# A nanobody against the helical face of PqqD

The nanobody covered a largely helical surface of coenzyme PQQ synthesis protein D (PqqD) from Hathewaya histolytica, where aliphatic and aromatic side chains lay among charged ones. All structures and outcomes were computational predictions, and none was confirmed by experiment.

Target sequence: MKRGNNIKRNDNFLLYVPHIKHKEWELRKGNIVLFFRHDKVIEKVMAWLFNKPTVTDIKLDKISSQVWLLIDDKKNILEIAEKIRENTKDNLEISSKRLILFLRYLCSKGWIYFTK

Starting nanobody: QVQLVESGGGLVQAGGSLRLSCAASERTLREYIIGWFRQAPGKEREFVAAISWSVGFTDYADSVKGRFTISRDNNKNTISLQMNSLKPEDTAVYYCAAFNPATLEYSAENADHWGQGTQVTVSS

A model of the two together, with the target as the first chain:
Amino acid sequence: MKRGNNIKRNDNFLLYVPHIKHKEWELRKGNIVLFFRHDKVIEKVMAWLFNKPTVTDIKLDKISSQVWLLIDDKKNILEIAEKIRENTKDNLEISSKRLILFLRYLCSKGWIYFTK
Amino acid sequence: QVQLVESGGGLVQAGGSLRLSCAASERTLREYIIGWFRQAPGKEREFVAAISWSVGFTDYADSVKGRFTISRDNNKNTISLQMNSLKPEDTAVYYCAAFNPATLEYSAENADHWGQGTQVTVSS
């Protein structure tokens, strides 16, 4: 039951605790929006030259937003996965594989970090 | 700006194969999760498959598992959908879609960008 393939190596990662690092975000009508400021001199010149904003944002979908809100410096990835399954009823299956992909992406962007 | 261009659609007999391609910039393919959707006449767009270029993640709808394969083309800026053992039920307009990687639900409403679509017709 416990071991199907190389899942045991990934099982250790499920015990990691995520922590929010990117502090500029807000909740809008159930969606988390992350804000990114590009306000160094060179970025302002590029924004002016290419008619681009100096603040950009990324809107998380509703399920991703629920995961973001569950990042509380205490729950490990397994506990977050369990809470998401509880919250989504039977309409939506979010596999641990998708959750790990998502959280690894957030970490690669410097938006979160992990502790053991 | 993100642009997605599908190609490879056409008419094929049941049991046949087609290969669809979604062309985009290298930056787009690195920065987004790329998905294929399809829309049969009178139906809503439905998820077919998705790939993360950077980490090799793939996912498939149950209706196409074992018959369709999503992959990246090593020397091209394309994501391919190889469709084997085609059935008349696979007849649809196929769309390439891009999702922000911070997306857990691969639904039509969560896609950031869409291609124009390519028609696939499977005759009996």

Numbering ran sequentially along each chain, without an antibody scheme. Every replacement was in the binder, and each mutant was compared with the parent sequence, the best design up to that point.

## CDR3 and its neighbours

The first mutant carried A102->M in CDR3. The alanine had packed on target F102 and Y105, with a backbone hydrogen bond to target S64. With methionine, predicted binding came out about equal to the parent's. The longer side chain kept those contacts and reached target I58, L60 and W111, but the extra reach brought no clear gain, and it was not retained.

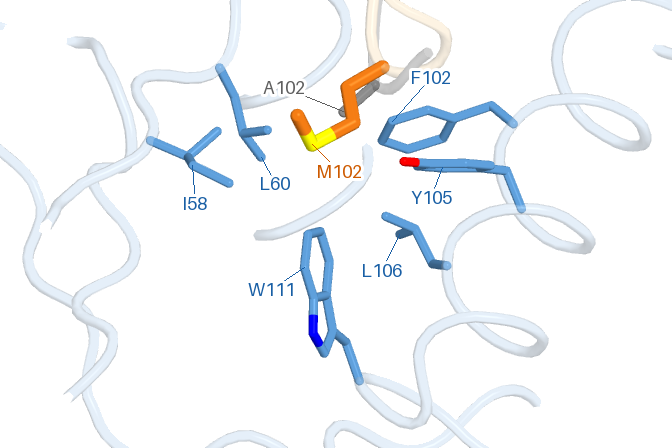
Binder A102->M near target I58, L60, F102, Y105 and W111, with the old side chain gray, the new one orange and target residues blue. Only one of the repeated predictions is pictured each time, with dashes for its possible hydrogen bonds; only those that persist from model to model count as bonds in the text.

L29->F in CDR1 was combined with P101->F and A102->L. L29 had made no steady contact, P101 had rested on target Y105, and A102 on target F102 and Y105. Introducing the three sharply lowered predicted affinity. No reliable binding pose emerged, so no single replacement could be blamed.

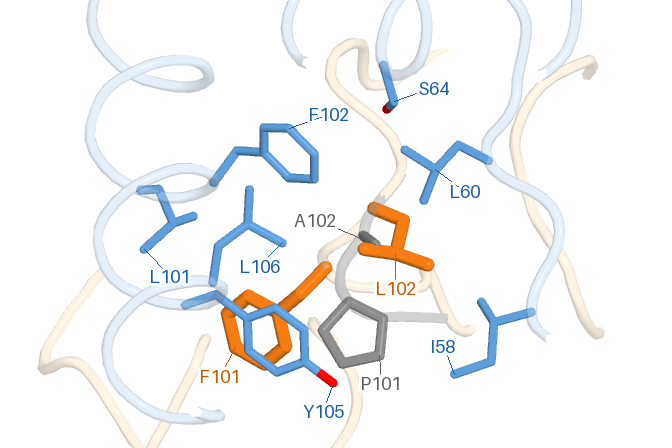
Binder A102->L and P101->F near target L60, F102 and Y105.

E105->N changed a CDR3 glutamate that had lain against target L92. In the model, it left the binder about as sticky as before. Asparagine kept that contact, touched target I63 and made a backbone hydrogen bond to target D61. The negative charge therefore seemed dispensable, though the parent was kept.

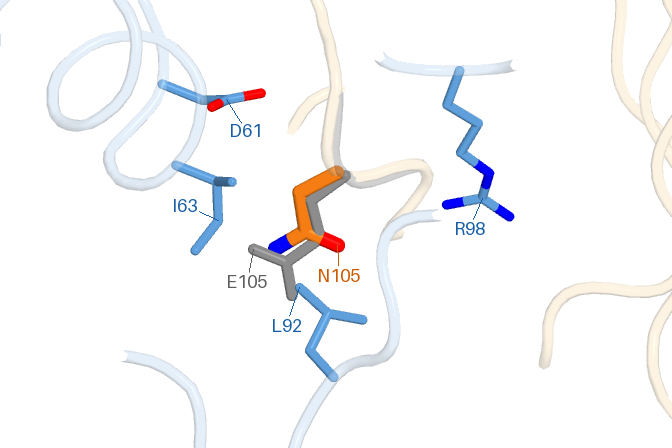
Binder E105->N near target D61, I63 and L92.

N100->D added a charge at a CDR3 residue that had only grazed target Y105. Computed binding came out weaker than the parent's. The aspartate made no steady contact and the binder shifted on the target. The charge may have disturbed the loop, but the contacts did not show how.

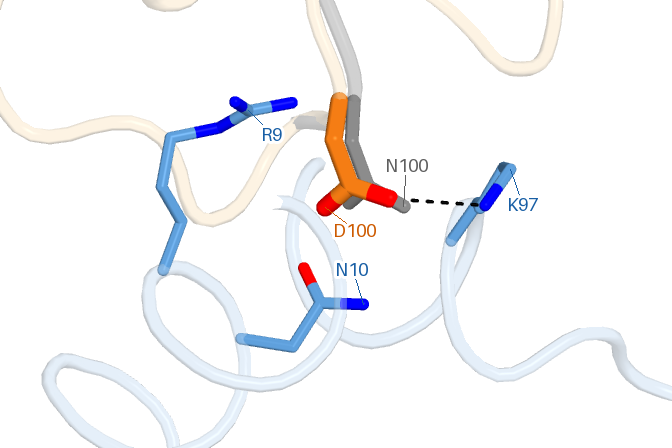
Binder N100->D with target R9, N10 and K97, the old binder laid onto the new pose.

## The loops around target R98

The next mutant combined F57->Y, L104->I and N110->H. F57, in CDR2, had packed on target K97, R98 and L101, while N110 had brushed target D61. L104 had nestled among target I63, S64, I94, R98, L99 and F102, its backbone hydrogen-bonded to target D61 and S64. The replacements greatly reduced predicted affinity, leaving no dependable pose. Isoleucine branches closer to the backbone than leucine and may have fitted this pocket poorly, though its effect was not isolated.

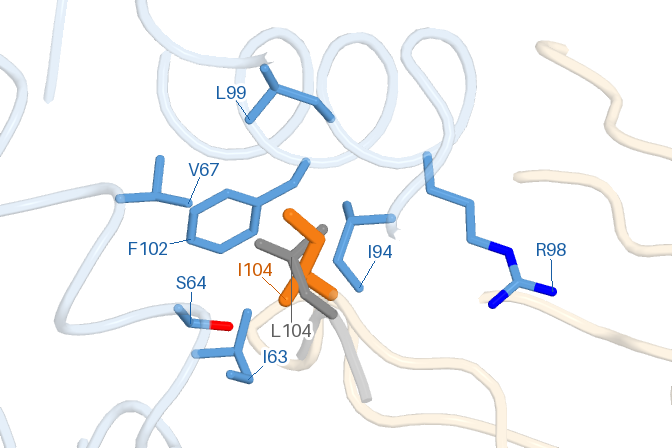
Binder L104->I among target I63, S64, I94, R98 and F102.

I33->F, P101->L and L104->N altered a faint CDR1 contact with target L101, the proline on target Y105 and the pocket leucine. They rendered the modelled binder far less sticky, and it could not be placed with confidence. A polar amide in a largely hydrophobic pocket was one plausible cause.

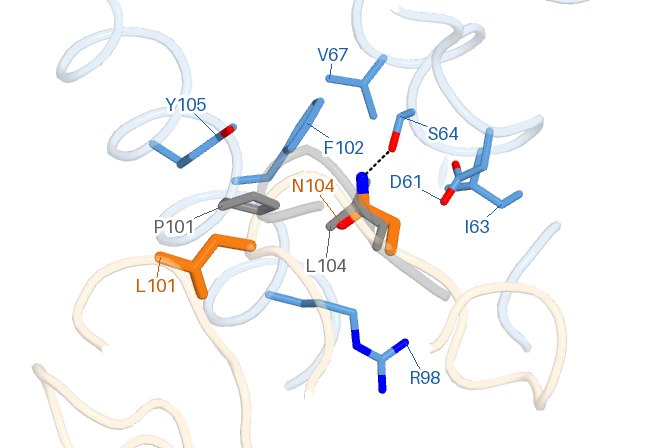
Binder L104->N and P101->L near target I63, R98, F102 and Y105.

I33->T, F57->G and P101->H changed residues that had met target L101 lightly, target K97, R98 and L101, and target Y105, respectively. Predicted binding came out much weaker, without a trustworthy pose. Glycine removed the side chain at 57 and may have loosened CDR2, but the three effects were inseparable.

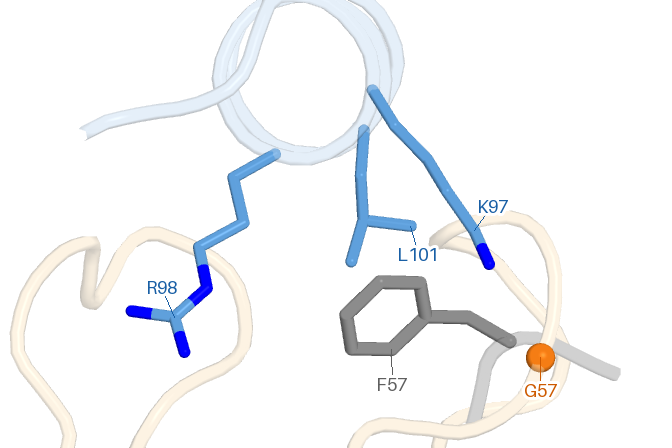
Binder F57->G near target K97, R98 and L101, the mutant laid onto the earlier design's pose.

D59->P, A102->P and Y106->R came together. D59, in CDR2, had formed a salt bridge with target R98, Y106 had packed on that arginine, and A102 had bonded through its backbone to target S64. Introducing them cut expected affinity steeply, and no convincing complex formed. Proline restricts the backbone and lacks an amide hydrogen, while a new arginine might have repelled target R98.

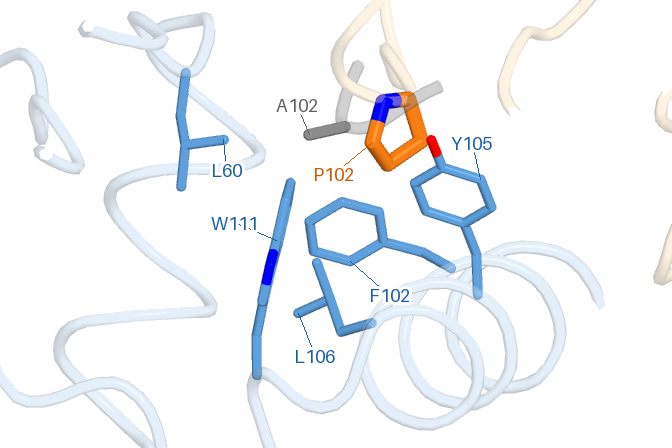
Binder A102->P near target L60, F102, Y105 and W111.

L104->G, E105->Y and Y106->L replaced the pocket leucine and the residues against target L92 and R98. The binder was predicted to be far less sticky, with its position left uncertain. Glycine would have emptied the pocket, a likely but unproven contributor.

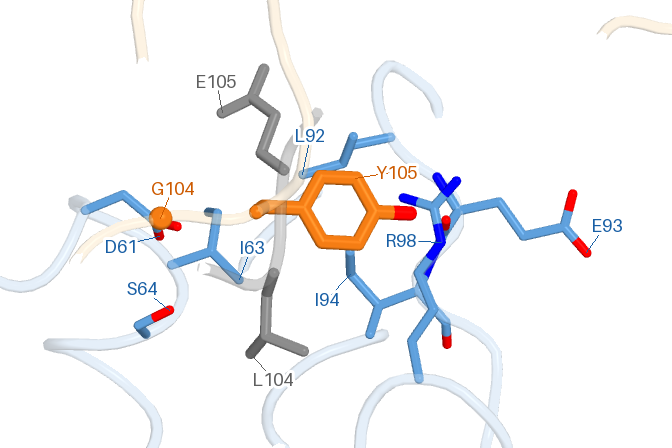
Binder L104->G and E105->Y near target I63, L92, I94 and R98, the mutant laid onto the earlier design's pose.

## The centre of CDR3

A102->Y alone replaced the alanine beside target F102 and Y105. With tyrosine, predicted binding came out stronger, and this mutant became the parent sequence. The ring added packing on target I58 and L60, and the backbone bond to target S64 persisted. It probably covered hydrophobic surface that alanine had left open. Methionine had reached the same residues without benefit, so shape seemed to matter too.

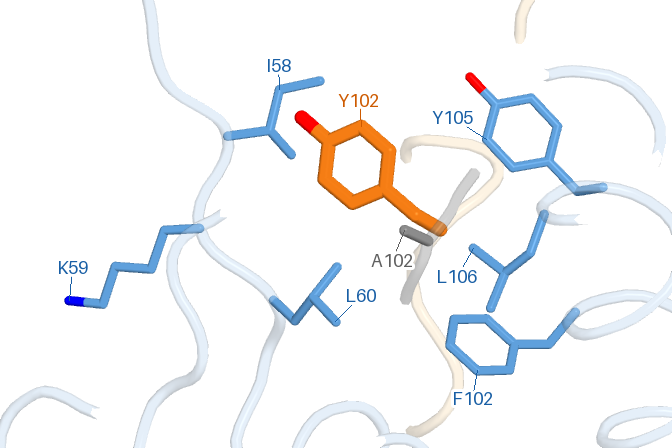
Binder A102->Y near target I58, L60, F102 and Y105.

V55->F in CDR2 accompanied L104->Y and E105->R. In this parent, V55 had skimmed target L101, L104 had filled its pocket, now including target V67, and E105 had touched target I63. The trio lowered computed affinity drastically and gave no reliable pose. Tyrosine may have been too large for the pocket, and arginine may have been unwelcome near target R98.

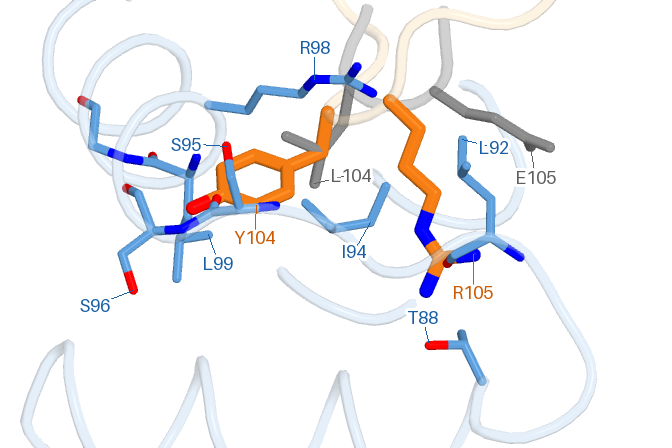
Binder L104->Y and E105->R with target L92, I94, R98 and L99, the mutant laid onto the earlier design's pose.

Another mutant carried S52->D in CDR2 with P101->R and Y102->L. S52 had grazed target L101, P101 had lain on target Y105, and Y102 had covered target I58, L60, F102 and Y105. The set made the modelled binder stickier, and all three passed into the parent sequence. R101 still packed on target Y105, perhaps helped by arginine's attraction to aromatic rings. L102 traded target I58 for W111, D52 made no steady contact, and binder I33 lost its packing on target L101. Credit could not be divided, but leucine at 102, present in an earlier unfavourable mutant, was evidently acceptable in this company.

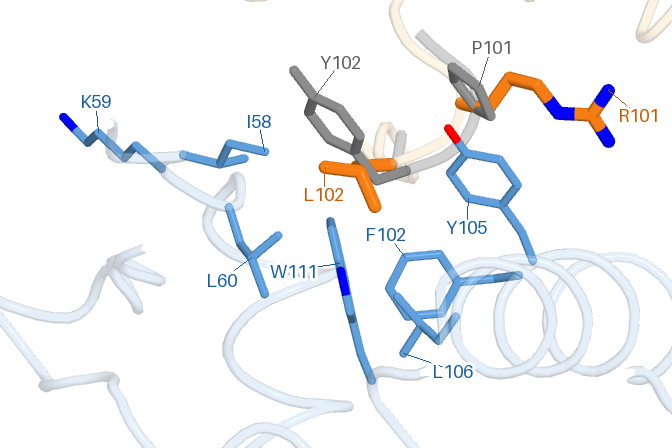
Binder Y102->L and P101->R near target L60, F102, Y105 and W111.

V55->R, R101->L and L102->A altered residues lying on target L101, on target Y105 and in the patch around target L60 and W111, respectively. Predicted binding came out far weaker. R55 gained a hydrogen bond to the backbone of target L101, and binder L101 still met target Y105, but alanine reached neither target L60 nor W111. That lost packing probably contributed.

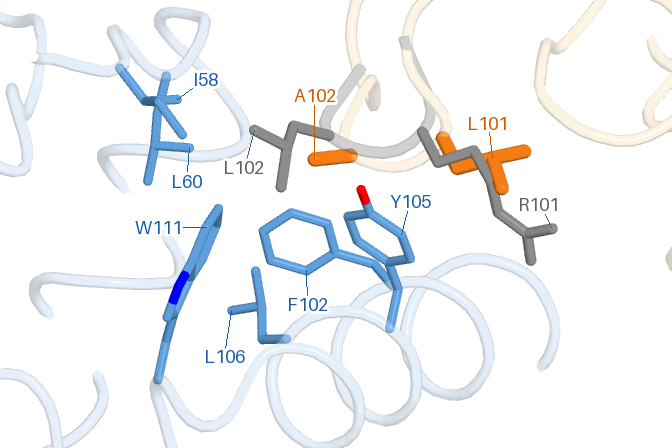
Binder L102->A and R101->L near target L60, F102, Y105 and W111.

D59->S, L104->F and N110->D changed the salt bridge to target R98, the pocket leucine and a faint contact with target D61. Introducing them greatly lowered predicted affinity. Phenylalanine occupied the pocket but lacked the backbone bond to target R98 that leucine had made in this parent. S59 only brushed target L101, and D110 touched nothing steadily. The binder shifted: V55 left target L101 and F57 left target K97 and R98, while D52 gained a hydrogen bond to target Y105 and a salt bridge to target K109. These new contacts apparently did not offset the losses.

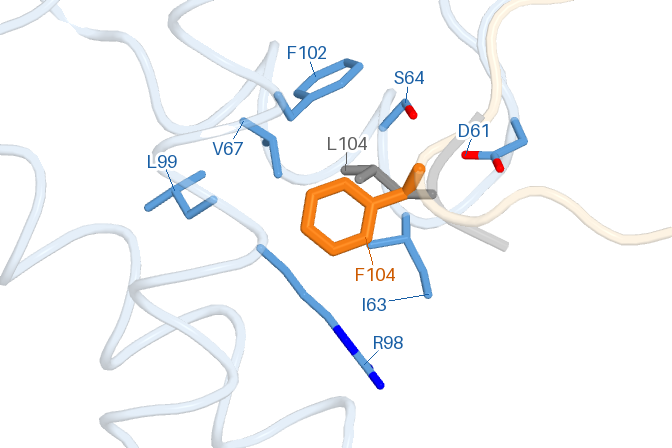
Binder L104->F among target I63, V67, R98, L99 and F102.

## CDR2 and the rim of the interface

V55->L, F57->Y and Y106->I replaced residues that had packed on target L101, on target K97, R98 and L101, and on target R98, respectively. They left the binder far less sticky in the prediction. L55 kept its contact, but Y57 lost target R98 and I106 scarcely reached it. Binder E105 lost its backbone bond to target D61, although it gained target L92 and binder L104 gained target I94. Thinner coverage of target R98 was a plausible cause.

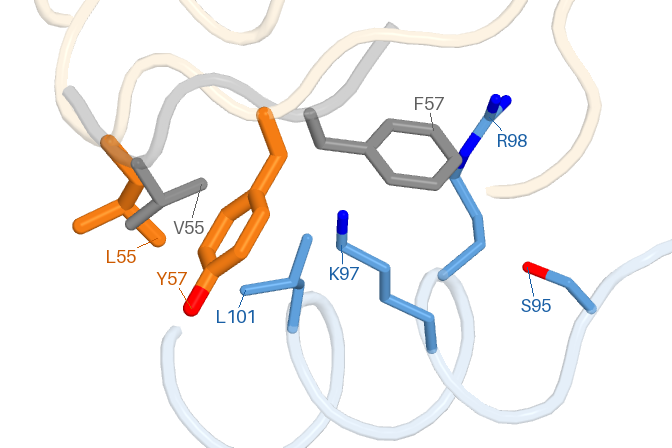
Binder F57->Y and V55->L near target K97, R98 and L101.

V55->E, F57->I and D59->E changed the valine on target L101, the ring across target K97, R98 and L101, and the salt bridge to target R98. With these, computed binding came out stronger, and all three entered the parent sequence. E55 only grazed target L101, on which binder D52 now packed. I57 touched just target K97, and E59 lay against target R98 without a salt bridge. These sparser contacts did not explain the gain, although a more acidic CDR2 may have suited the basic surface.

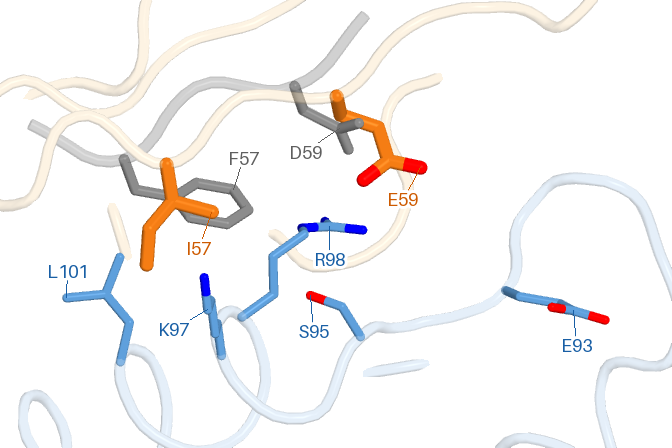
Binder F57->I and D59->E near target K97, R98 and L101.

S107->T changed a CDR3 serine with no steady contact. Introducing it left predicted affinity about the same, and it was not adopted. Threonine also stayed clear of the target, which probably made its extra methyl group immaterial.

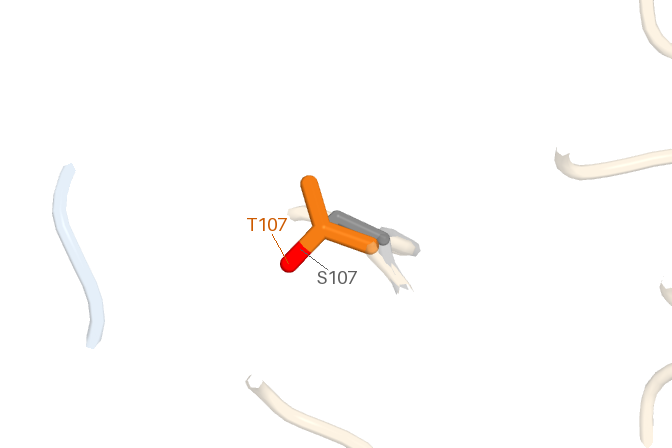
Binder S107->T, with no target residue close enough to be drawn.

N100->S replaced an asparagine that by now had no steady contact. The modelled binder was about as sticky as the parent, which was kept. Serine made no lasting contact either. Together with the aspartate result in an earlier parent, this suggested that small neutral residues suited the position better than an acidic one.

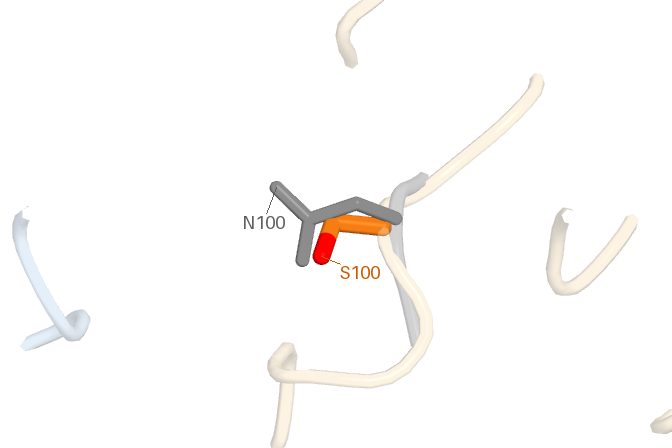
Binder N100->S, with no target residue close enough to be drawn.

S54->G, I57->F and E105->S came together. S54, in CDR2, had made no steady contact, and I57 had touched target K97. E105 had packed on target D61 and I63, with a backbone bond to the former despite their like charges. Predicted binding came out far weaker. The binder shifted, F57 and E55 settled on target L101, and G54 and S105 made no steady contact. Binder L102 lost target F102, and binder L104 lost its backbone bonds to target D61 and S64. This loosening of CDR3 probably mattered, though its trigger was unclear.

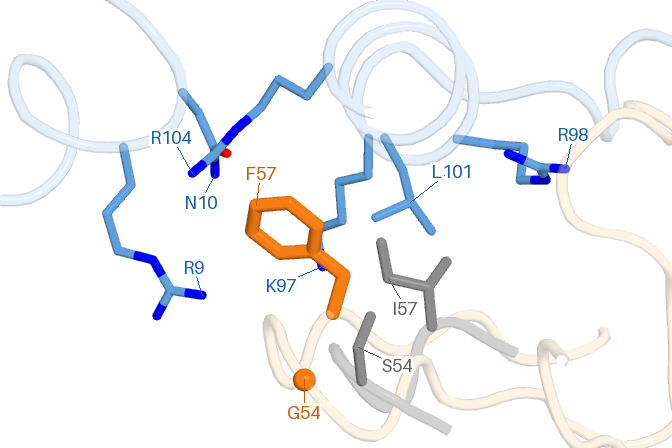
Binder I57->F and S54->G with target K97, R98, L101 and R104.

## The interface as a whole

The best design carried S52->D, V55->E, F57->I, D59->E, P101->R and A102->L relative to the start. Its predicted binding was far stronger than the starting nanobody's, and its interface was modelled with confidence.

Final nanobody: QVQLVESGGGLVQAGGSLRLSCAASERTLREYIIGWFRQAPGKEREFVAAIDWSEGITEYADSVKGRFTISRDNNKNTISLQMNSLKPEDTAVYYCAAFNRLTLEYSAENADHWGQGTQVTVSS

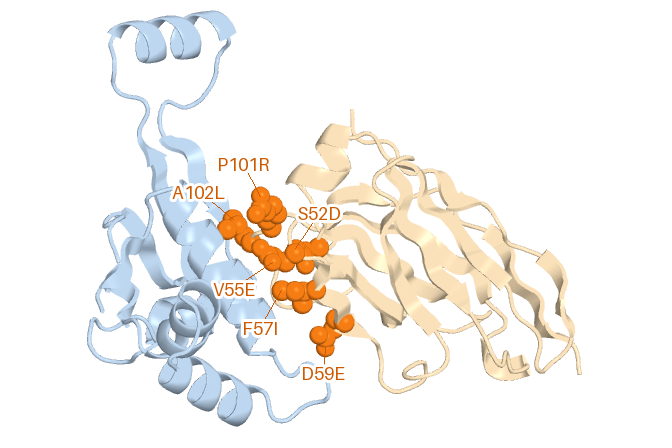
The final complex, with the target pale blue, the binder pale orange and side chains that differ from the start as orange spheres.

The predictions favored an interface carried by CDR3. Binder L104 sat among target I63, S64, I94 and F102, with backbone bonds to target D61, S64 and R98. Every mutant that changed it fared far worse, though each carried other replacements. Binder position 102 favored a substantial hydrophobic side chain, tyrosine or leucine, over target L60, F102 and Y105. Beside it, arginine at 101 covered target Y105, and either glutamate or asparagine served at 105.

Around target K97, R98 and L101, the predictions favored an acidic CDR2 with isoleucine at 57, accepted as a group, and tyrosine at binder 106, which packed on and hydrogen-bonded to target R98. They argued against aspartate at binder 100 and, less certainly, against replacing binder L104, removing the acid at 59, shrinking 102 to alanine or otherwise disturbing the backbone bonds of CDR3.